# Mutating an antibody Fv against a YcbK family protein

A tyrosine in a target loop forms the hub of this site, met by both antibody chains and flanked by helical lysines and a strand. The target is a YcbK family protein from Negativicutes, possibly a single domain of it. All structures and binding outcomes here are computed, and none comes from an assay.

Target sequence: MLSKYFYESELECKGYQRGNGCCNGLPADGMNVELMQKLDALREAVQRPVYVTSGYRCPIHNSKVSYATLSFHTKGMAADIYCDGMTVDELADKAVNIGFRGVERNYDMDYVHVDVRPEQYYFVHLNGADYECDGRGNII

Starting Fv: VH: QVKLQQSGAEFVKAGASVKLSCKTSGYTFTNQGMHWVKQSPGQGLEWIGEIDPQFGDTNYNQKFKGKATLTVDKSSSTAYMHLNSLTSEDSAVYYCTSERGGFDSWGQGTTVTVSS VL: DIELTQSPLSLPVSLGDQASISCTSSQSLQNENGVIYLHWYLQKPGQSPKLLIYTVSYRASGVPDRFSGSGSGTDFTLKISRVEAADLGIYFCSQRLYGLTTFGGGTKLEIK

The two are predicted to dock like this:
Amino acid sequence: MLSKYFYESELECKGYQRGNGCCNGLPADGMNVELMQKLDALREAVQRPVYVTSGYRCPIHNSKVSYATLSFHTKGMAADIYCDGMTVDELADKAVNIGFRGVERNYDMDYVHVDVRPEQYYFVHLNGADYECDGRGNII
Amino acid sequence: QVKLQQSGAEFVKAGASVKLSCKTSGYTFTNQGMHWVKQSPGQGLEWIGEIDPQFGDTNYNQKFKGKATLTVDKSSSTAYMHLNSLTSEDSAVYYCTSERGGFDSWGQGTTVTVSS
Amino acid sequence: DIELTQSPLSLPVSLGDQASISCTSSQSLQNENGVIYLHWYLQKPGQSPKLLIYTVSYRASGVPDRFSGSGSGTDFTLKISRVEAADLGIYFCSQRLYGLTTFGGGTKLEIK
Repeated sequence: MLSKYFYESELECKGYQRGNGCCNGLPADGMNVELMQKLDALREAVQRPVYVTSGYRCPIHNSKVSYATLSFHTKGMAADIYCDGMTVDELADKAVNIGFRGVERNYDMDYVHVDVRPEQYYFVHLNGADYECDGRGNII
Repeated sequence: QVKLQQSGAEFVKAGASVKLSCKTSGYTFTNQGMHWVKQSPGQGLEWIGEIDPQFGDTNYNQKFKGKATLTVDKSSSTAYMHLNSLTSEDSAVYYCTSERGGFDSWGQGTTVTVSS
Repeated sequence: DIELTQSPLSLPVSLGDQASISCTSSQSLQNENGVIYLHWYLQKPGQSPKLLIYTVSYRASGVPDRFSGSGSGTDFTLKISRVEAADLGIYFCSQRLYGLTTFGGGTKLEIK
């Protein structure tokens, strides 16, 4: 297991299985330690499974699922997550309290993006665009 | 207010190099990719490439590999484009632009004029 | 490389007319998540391009609702319901797929 609650297969790049001609693995330096510690802490805080829809993305896979070259997923520093029985806002509020510095409330696809970027940035993804928000998801 | 302020016009001889700058304000520089676009006289827009200001990773249009080099200075929130071995075909207006959904903020453009 | 072909190249109009501009891609623009990063820009004389429509159909901030975008697959359309003098200029479509951005050749909206 990568951590107390998460297996390698949950964080691995999914591009190979989708036929993207890329690796089916983890970054060479492994997943970021702080990310995995905070994912475990979040899992304990919510007391139910936290599902990972996207963890590491190799650059090839990232280019096929995102417009942005800038992605903490390509550094093993991010995860897209959801939790059954919790809204995007409920899960994101927990993630903010755990101390993730990057938190996206993705209302278009109903997931939360978390990352361990150097400087705090909270945002909402709605109608294809990102809007900076406060720690409770209010667009500022 | 988001602002991308580009450096002034360049008048250079063929074979020379130039370094263009794009100073940003009104947003967190490291949170959005920076792109460069060429507009030749009477022609459309050509995407040159992009740089990730957080990690410095670059991605270039194949046509501009070896011509353009993109860098950033995080401490000054400034992006740079170096164009080498200039020819008259490099005479154009060059834009920096940030991407959020689409290219939602553009610099005013820098005119480069290359004389033989 | 993905080519974007705009039609018409020049669109003469009278003020108050409806205008329609086409952008056709050489291949499907849908990425592996089902998203289409097809955008529209207006460049007025002496100005930088300005984003009008992003991701096929969303209006950028401050863009009037007389502008609308639509399309899927390879065929995309920008419509202006009632042309005003401020709408004159050159319209570009753009696409982003698999880490590469290309632009259409432009459509000049001008007075008859």

Numbering is sequential along each chain. Antibody residues are marked heavy or light, and unmarked residues belong to the target. Each mutant is built on, and compared with, the parent, the best design so far.

## Heavy p.Gly101Arg / light p.Tyr54Met

Heavy Gly101 in CDR-H3 grazes Tyr67. Light Tyr54, a framework residue, lies against Gly128 and Ala129 and hydrogen-bonds to the Asn127 backbone. Predicted binding deteriorates sharply after these mutations. The arginine reaches His125, Ala129 and Asp130, but the methionine makes no steady contact. Losing the ring and its hydroxyl may outweigh any gain.

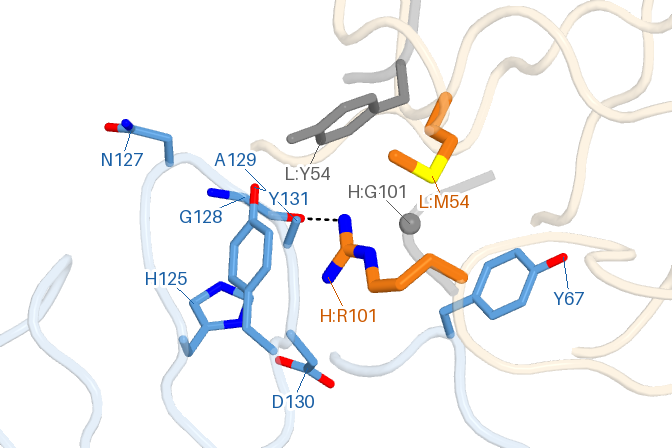
Heavy p.Gly101Arg / light p.Tyr54Met near Tyr67, Asn127 and Asp130, with old side chains gray, new ones orange and target residues blue. These views use one predicted model apiece and draw its polar contacts as dashes; the discussion ignores those that don't recur across predictions.

## Heavy p.Gln54Leu / light p.Tyr98Asp

Heavy Gln54 in CDR-H2 touches Phe72 and Pro118, while light Tyr98 in CDR-L3 rests on Lys64. With these mutations, the modelled complex seems more tightly bound, and the mutant becomes the parent. Leucine keeps both nonpolar partners, which probably suit it better than they suit an amide. Aspartate forms a salt bridge with Lys64 and a backbone hydrogen bond with Ser63. Either could explain the gain.

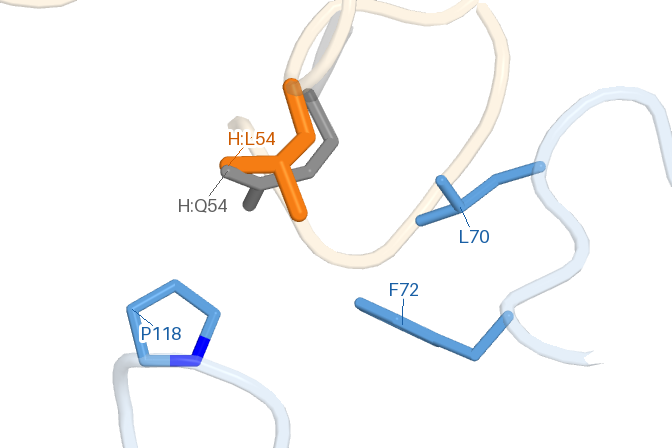
Heavy p.Gln54Leu beside Phe72 and Pro118.

## Heavy p.Glu50His / light p.Asp98Ser

Heavy Glu50 in CDR-H2 hydrogen-bonds to Thr69, and light Asp98 pairs with Lys64. What follows their replacement is a large predicted impairment. Histidine touches Thr69 without the hydrogen bond, and serine only brushes Ser63 and Lys64. Both carboxylates may matter, though their contributions cannot be separated.

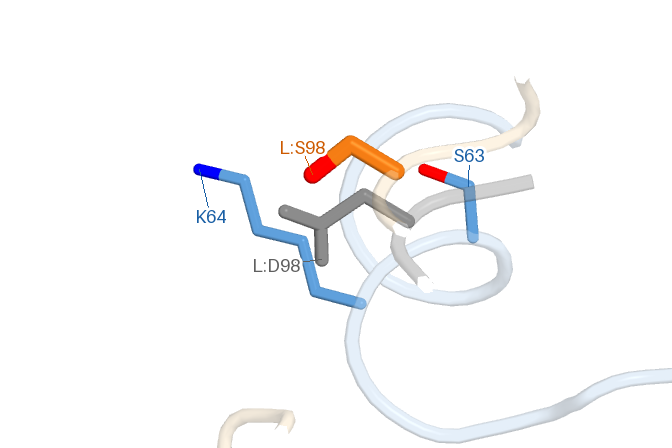
Light p.Asp98Ser beside Ser63 and Lys64.

## Heavy p.Asn31Tyr / p.Gly101Ile

Heavy Asn31 in CDR-H1 hydrogen-bonds to Arg117 and touches Tyr121, while heavy Gly101 skims Tyr67, Gly128 and Ala129. This mutant is expected to fall far short of the parent. The tyrosine meets Arg117, Tyr121 and the Glu119 backbone, and isoleucine contacts Tyr67. However, heavy Arg100 loses its backbone hydrogen bonds to Tyr67 and Asp130, so the branched isoleucine may be distorting the loop.

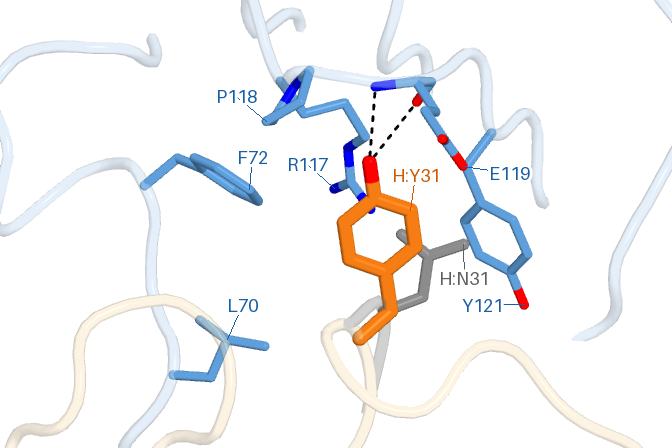
Heavy p.Asn31Tyr near Arg117, Glu119 and Tyr121.

## Light p.Thr55Val / p.Tyr58Phe

In CDR-L2, light Thr55 hydrogen-bonds to the Asn127 backbone, and light Tyr58 leans on the same residue. Predicted binding remains comparable after both hydroxyls are removed, and the parent stays. Valine touches Gly128 and phenylalanine keeps the Asn127 contact, suggesting that neither hydroxyl is essential.

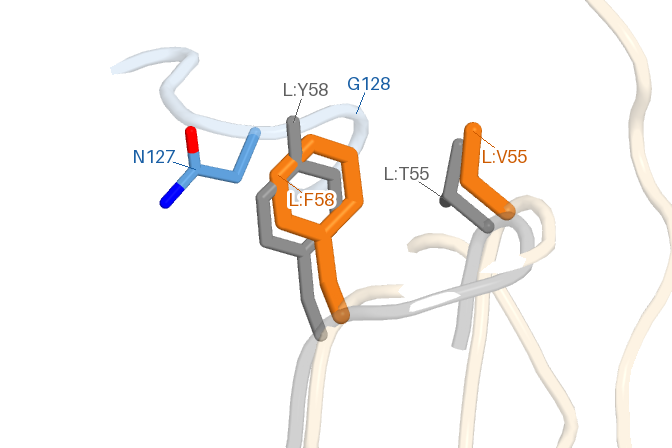
Light p.Thr55Val / p.Tyr58Phe beside Asn127 and Gly128.

## Heavy p.Arg100Leu / light p.Tyr58Asn

Heavy Arg100 in CDR-H3 hydrogen-bonds through its backbone to Tyr67 and Asp130, and light Tyr58 covers Asn127. With these mutations, the modelled complex seems more loosely bound. Leucine touches Asp130 but makes neither bond, while the asparagine gains one to the Asn127 backbone. That bond apparently cannot repay the lost ring and loop contacts.

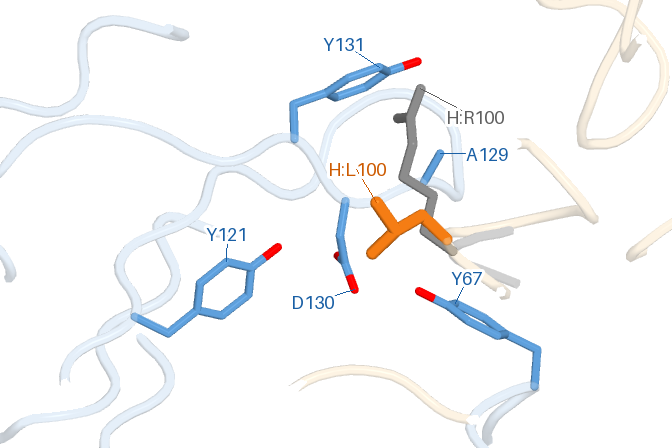
Heavy p.Arg100Leu near Tyr67 and Asp130.

## Heavy p.Asp52Tyr / light p.Gly99Leu

Heavy Asp52 in CDR-H2 touches Leu70, and light Gly99 in CDR-L3 scarcely reaches Ser63. Enlarging both brings a severe predicted impairment. The tyrosine spreads from Ala68 to Leu70 and hydrogen-bonds to the Thr69 backbone, while leucine meets Ser63 and Tyr67 through Thr69. These added contacts do not explain the loss, although crowding of the target loop is possible.

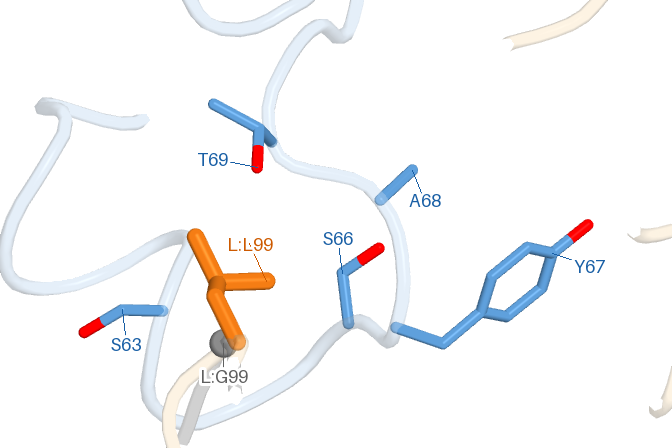
Light p.Gly99Leu near Ser63, Tyr67 and Thr69.

## Light p.Tyr58Asn / p.Asp98Phe

Light Tyr58 lies against Asn127, and light Asp98 engages Ser63 and Lys64. Given these mutations, the mutant is expected to bind less well than the parent. The asparagine hydrogen-bonds to Asn127. Phenylalanine keeps the Ser63 backbone bond and touches Lys64 but cannot pair with its charge. That is a plausible cost, though light p.Tyr58Asn has now accompanied two setbacks.

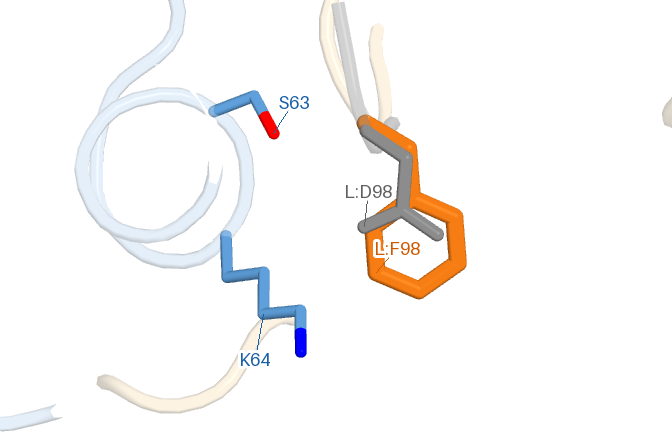
Light p.Asp98Phe beside Ser63 and Lys64.

## Light p.Glu32Asp / p.Asn33Thr

In CDR-L1, light Glu32 forms a salt bridge with Arg18 and a backbone bond with Lys64. Light Asn33 hydrogen-bonds to the Val65 backbone and touches Met109. Computed binding is about the same after the mutations, so the parent is retained. The shorter aspartate exchanges Arg18 for a hydrogen bond to Asn20 but still holds Lys64, and threonine simply rests on Val65. This edge seems tolerant of conservative changes.

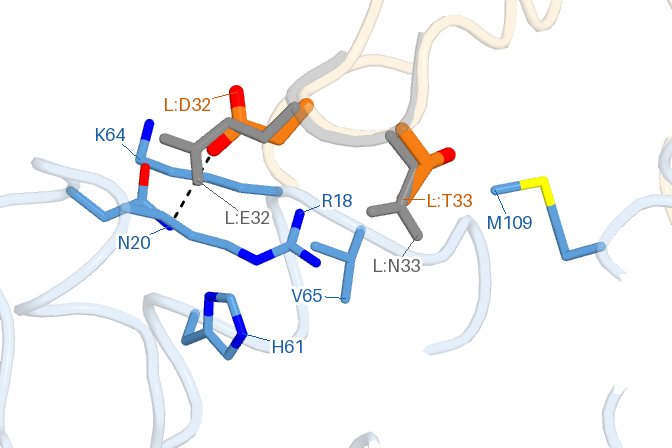
Light p.Glu32Asp / p.Asn33Thr near Arg18, Asn20, Lys64 and Val65.

## Heavy p.Asp52Met / light p.Asp98Gln

Heavy Asp52 contacts Leu70, and light Asp98 balances the charge of Lys64. With both replaced, the modelled complex seems much more loosely bound. Methionine still touches Leu70, but glutamine keeps only the Ser63 backbone bond, and heavy Arg100 loses its backbone bonds. The missing salt bridge is again a suspect, as is extra bulk at heavy 52.

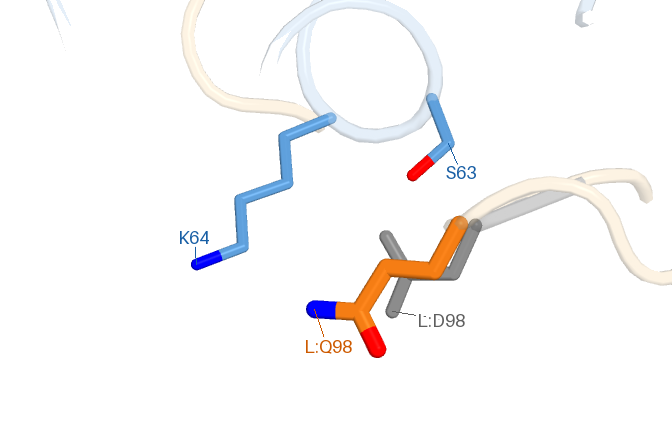
Light p.Asp98Gln beside Ser63 and Lys64.

## Heavy p.Asn31Arg / p.Glu99Ile

Heavy Asn31 contacts Arg117 and Tyr121, and heavy Glu99 in CDR-H3 lies against Tyr67. What follows these mutations is a predicted enhancement, and both are carried forward. Arginine keeps Tyr121 and forms a salt bridge with Glu132. Isoleucine offers the Tyr67 ring a nonpolar partner, probably a better match than a carboxylate. Heavy Phe103 also reaches Tyr131. Heavy Arg100 loses its backbone bonds here too, so they appear dispensable and are a doubtful explanation for earlier losses.

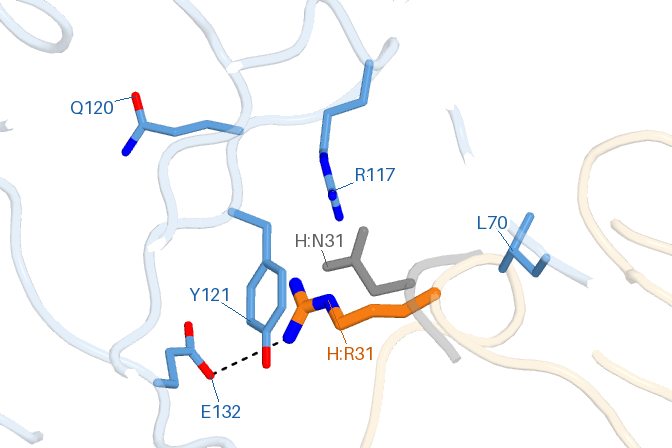
Heavy p.Asn31Arg near Arg117, Tyr121 and Glu132.

## Heavy p.Gly33Asp / p.Gly101Tyr

Heavy Gly33 in CDR-H1 has no steady contact, and heavy Gly101 now shares a backbone hydrogen bond with Asp130. The mutant is expected to surpass the parent, and it takes its place. Aspartate hydrogen-bonds to the backbone of Thr69 and Leu70. Tyrosine keeps the Asp130 bond, fits against Tyr67, His125 and Ala129, and hydrogen-bonds to Ser66 and the backbone of Tyr67 and Ala68.

A flat ring with a polar tip may span loop and strand in a way that arginine and isoleucine cannot, although the aspartate could share the credit. The gain comes despite heavy Arg31 losing Glu132 and approaching the like-charged Arg117.

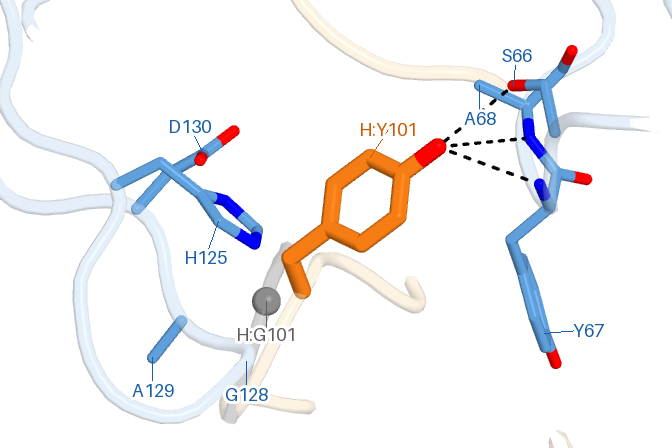
Heavy p.Gly101Tyr among Ser66, Tyr67, His125 and Asp130.

## Heavy p.Gly102His / light p.Arg96Tyr

Heavy Gly102 in CDR-H3 brushes Gly128 and Ala129. Light Arg96 in CDR-L3 lies along Tyr67 and hydrogen-bonds to its backbone and to Thr69. Predicted binding deteriorates after these mutations. Histidine adds almost no contact, and the tyrosine touches Tyr67 without either bond. Heavy Tyr101 also loses its bonds to Ser66 and Tyr67, suggesting a disturbed polar network around the loop.

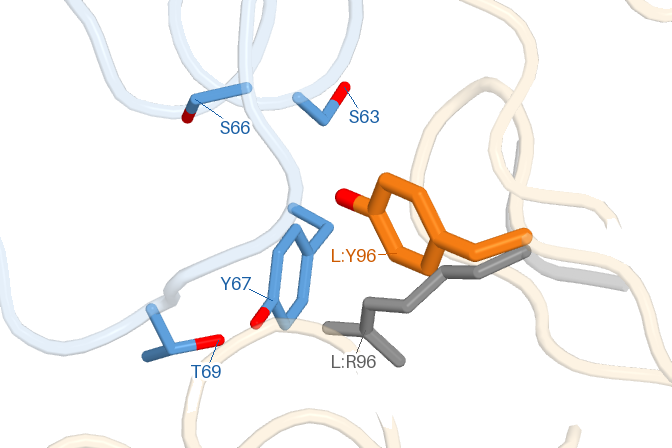
Light p.Arg96Tyr near Tyr67 and Thr69.

## Heavy p.Arg31Ser / p.Leu54Tyr

Heavy Arg31 rests on Tyr121 close to Arg117, and heavy Leu54 touches Phe72. With these mutations, the modelled complex seems more loosely bound. Serine keeps Tyr121 and removes the like-charge pairing, while tyrosine contacts Leu70, Phe72 and Pro118. Both look helpful, so the contacts leave this result unexplained.

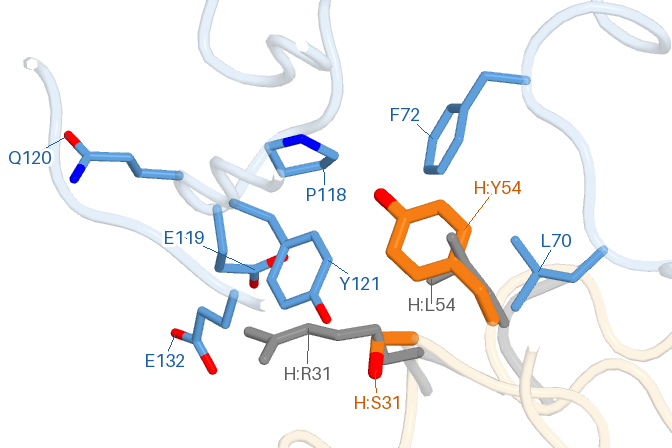
Heavy p.Arg31Ser / p.Leu54Tyr near Phe72, Pro118 and Tyr121.

## Heavy p.Arg31Tyr / light p.Tyr54Thr

Heavy Arg31 sits by Tyr121 and Arg117, while light Tyr54 bonds to the Asn127 backbone and covers Gly128 and Ala129. The predicted consequence of replacing them is impairment. The new tyrosine meets Phe72, Arg117, Tyr121 and the Glu119 backbone, but threonine hardly reaches Gly128. Heavy Tyr101 loses its bonds to Ser66, Tyr67 and Asp130. As with methionine, removing the light Tyr54 ring is a likely cost.

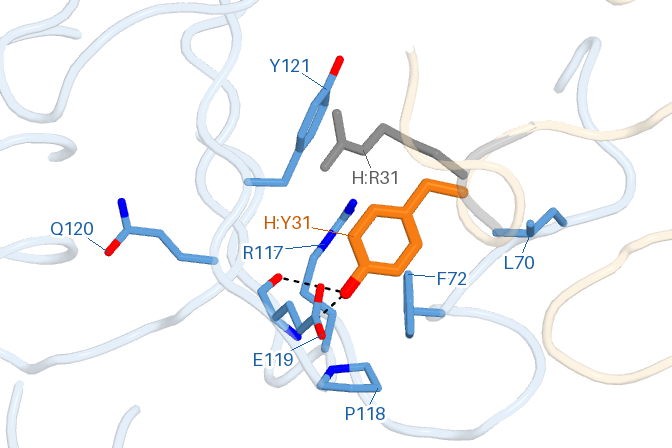
Heavy p.Arg31Tyr near Phe72, Arg117 and Tyr121.

## Heavy p.Asp57Asn / p.Gly102Asp

Heavy Asp57 in CDR-H2 forms a salt bridge with Lys75, and heavy Gly102 skirts Gly128 and Ala129. This mutant is expected to fall short of the parent. Asparagine all but loses Lys75. The new aspartate touches Ala129 and bonds to the Asp130 backbone, while heavy Tyr101 trades its Ser66 and Tyr67 bonds for ones to His125 and Asp130. Either the lost charge pair or this rearrangement could be responsible.

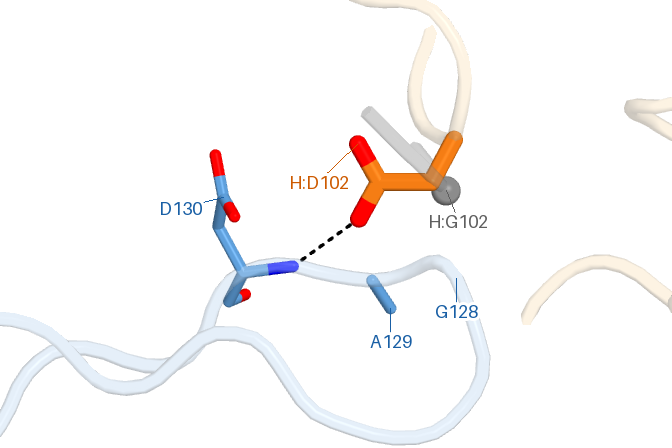
Heavy p.Gly102Asp beside Gly128, Ala129 and Asp130.

## The resulting design

The best design carries heavy p.Asn31Arg / p.Gly33Asp / p.Gln54Leu / p.Glu99Ile / p.Gly101Tyr and light p.Tyr98Asp. It is predicted to bind far better than the starting Fv, with a confidently modelled interface.

Final Fv: VH: QVKLQQSGAEFVKAGASVKLSCKTSGYTFTRQDMHWVKQSPGQGLEWIGEIDPLFGDTNYNQKFKGKATLTVDKSSSTAYMHLNSLTSEDSAVYYCTSIRYGFDSWGQGTTVTVSS VL: DIELTQSPLSLPVSLGDQASISCTSSQSLQNENGVIYLHWYLQKPGQSPKLLIYTVSYRASGVPDRFSGSGSGTDFTLKISRVEAADLGIYFCSQRLDGLTTFGGGTKLEIK

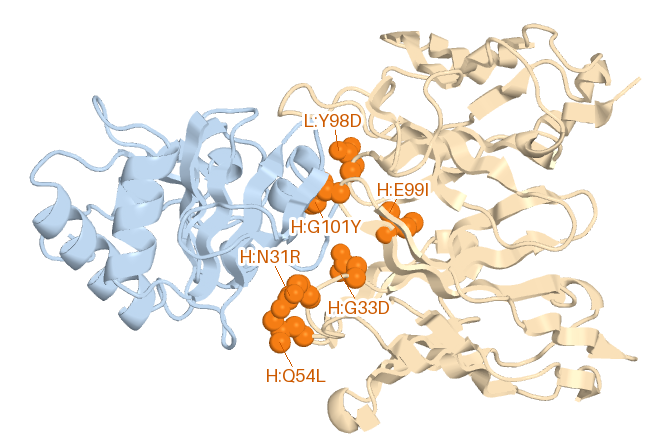
The final complex, with the target pale blue, the Fv pale orange and side chains that differ from the start as orange spheres.

## What the target asks of a binder

Because the mutations came in pairs, each single-position preference is an inference. The predictions favor enclosing Tyr67 with a nonpolar residue at heavy 99, tyrosines at heavy 101 and light 37, and arginine at light 96. The neighboring Thr69 and Leu70 suit hydrogen bonding from heavy Asp33 and Glu50.

On the flanks, they favor carboxylates at light 98 and heavy 57, facing Lys64 and Lys75. Phe72 suits heavy Leu54 and Phe55, and the stretch from Asn127 to Ala129 suits tyrosine at light 54 and an aromatic ring at light 58. Arginine is the preferred residue tried at heavy 31, despite nearby Arg117. Light 32, 33 and 55 tolerate conservative changes.

The predictions argue against neutralizing the lysines' partners, removing those light-chain rings, enlarging heavy 52, or replacing the glycines at heavy 102 and light 99. Added contact alone is a poor guide, since several mutants touch more of the target yet are predicted to bind less well.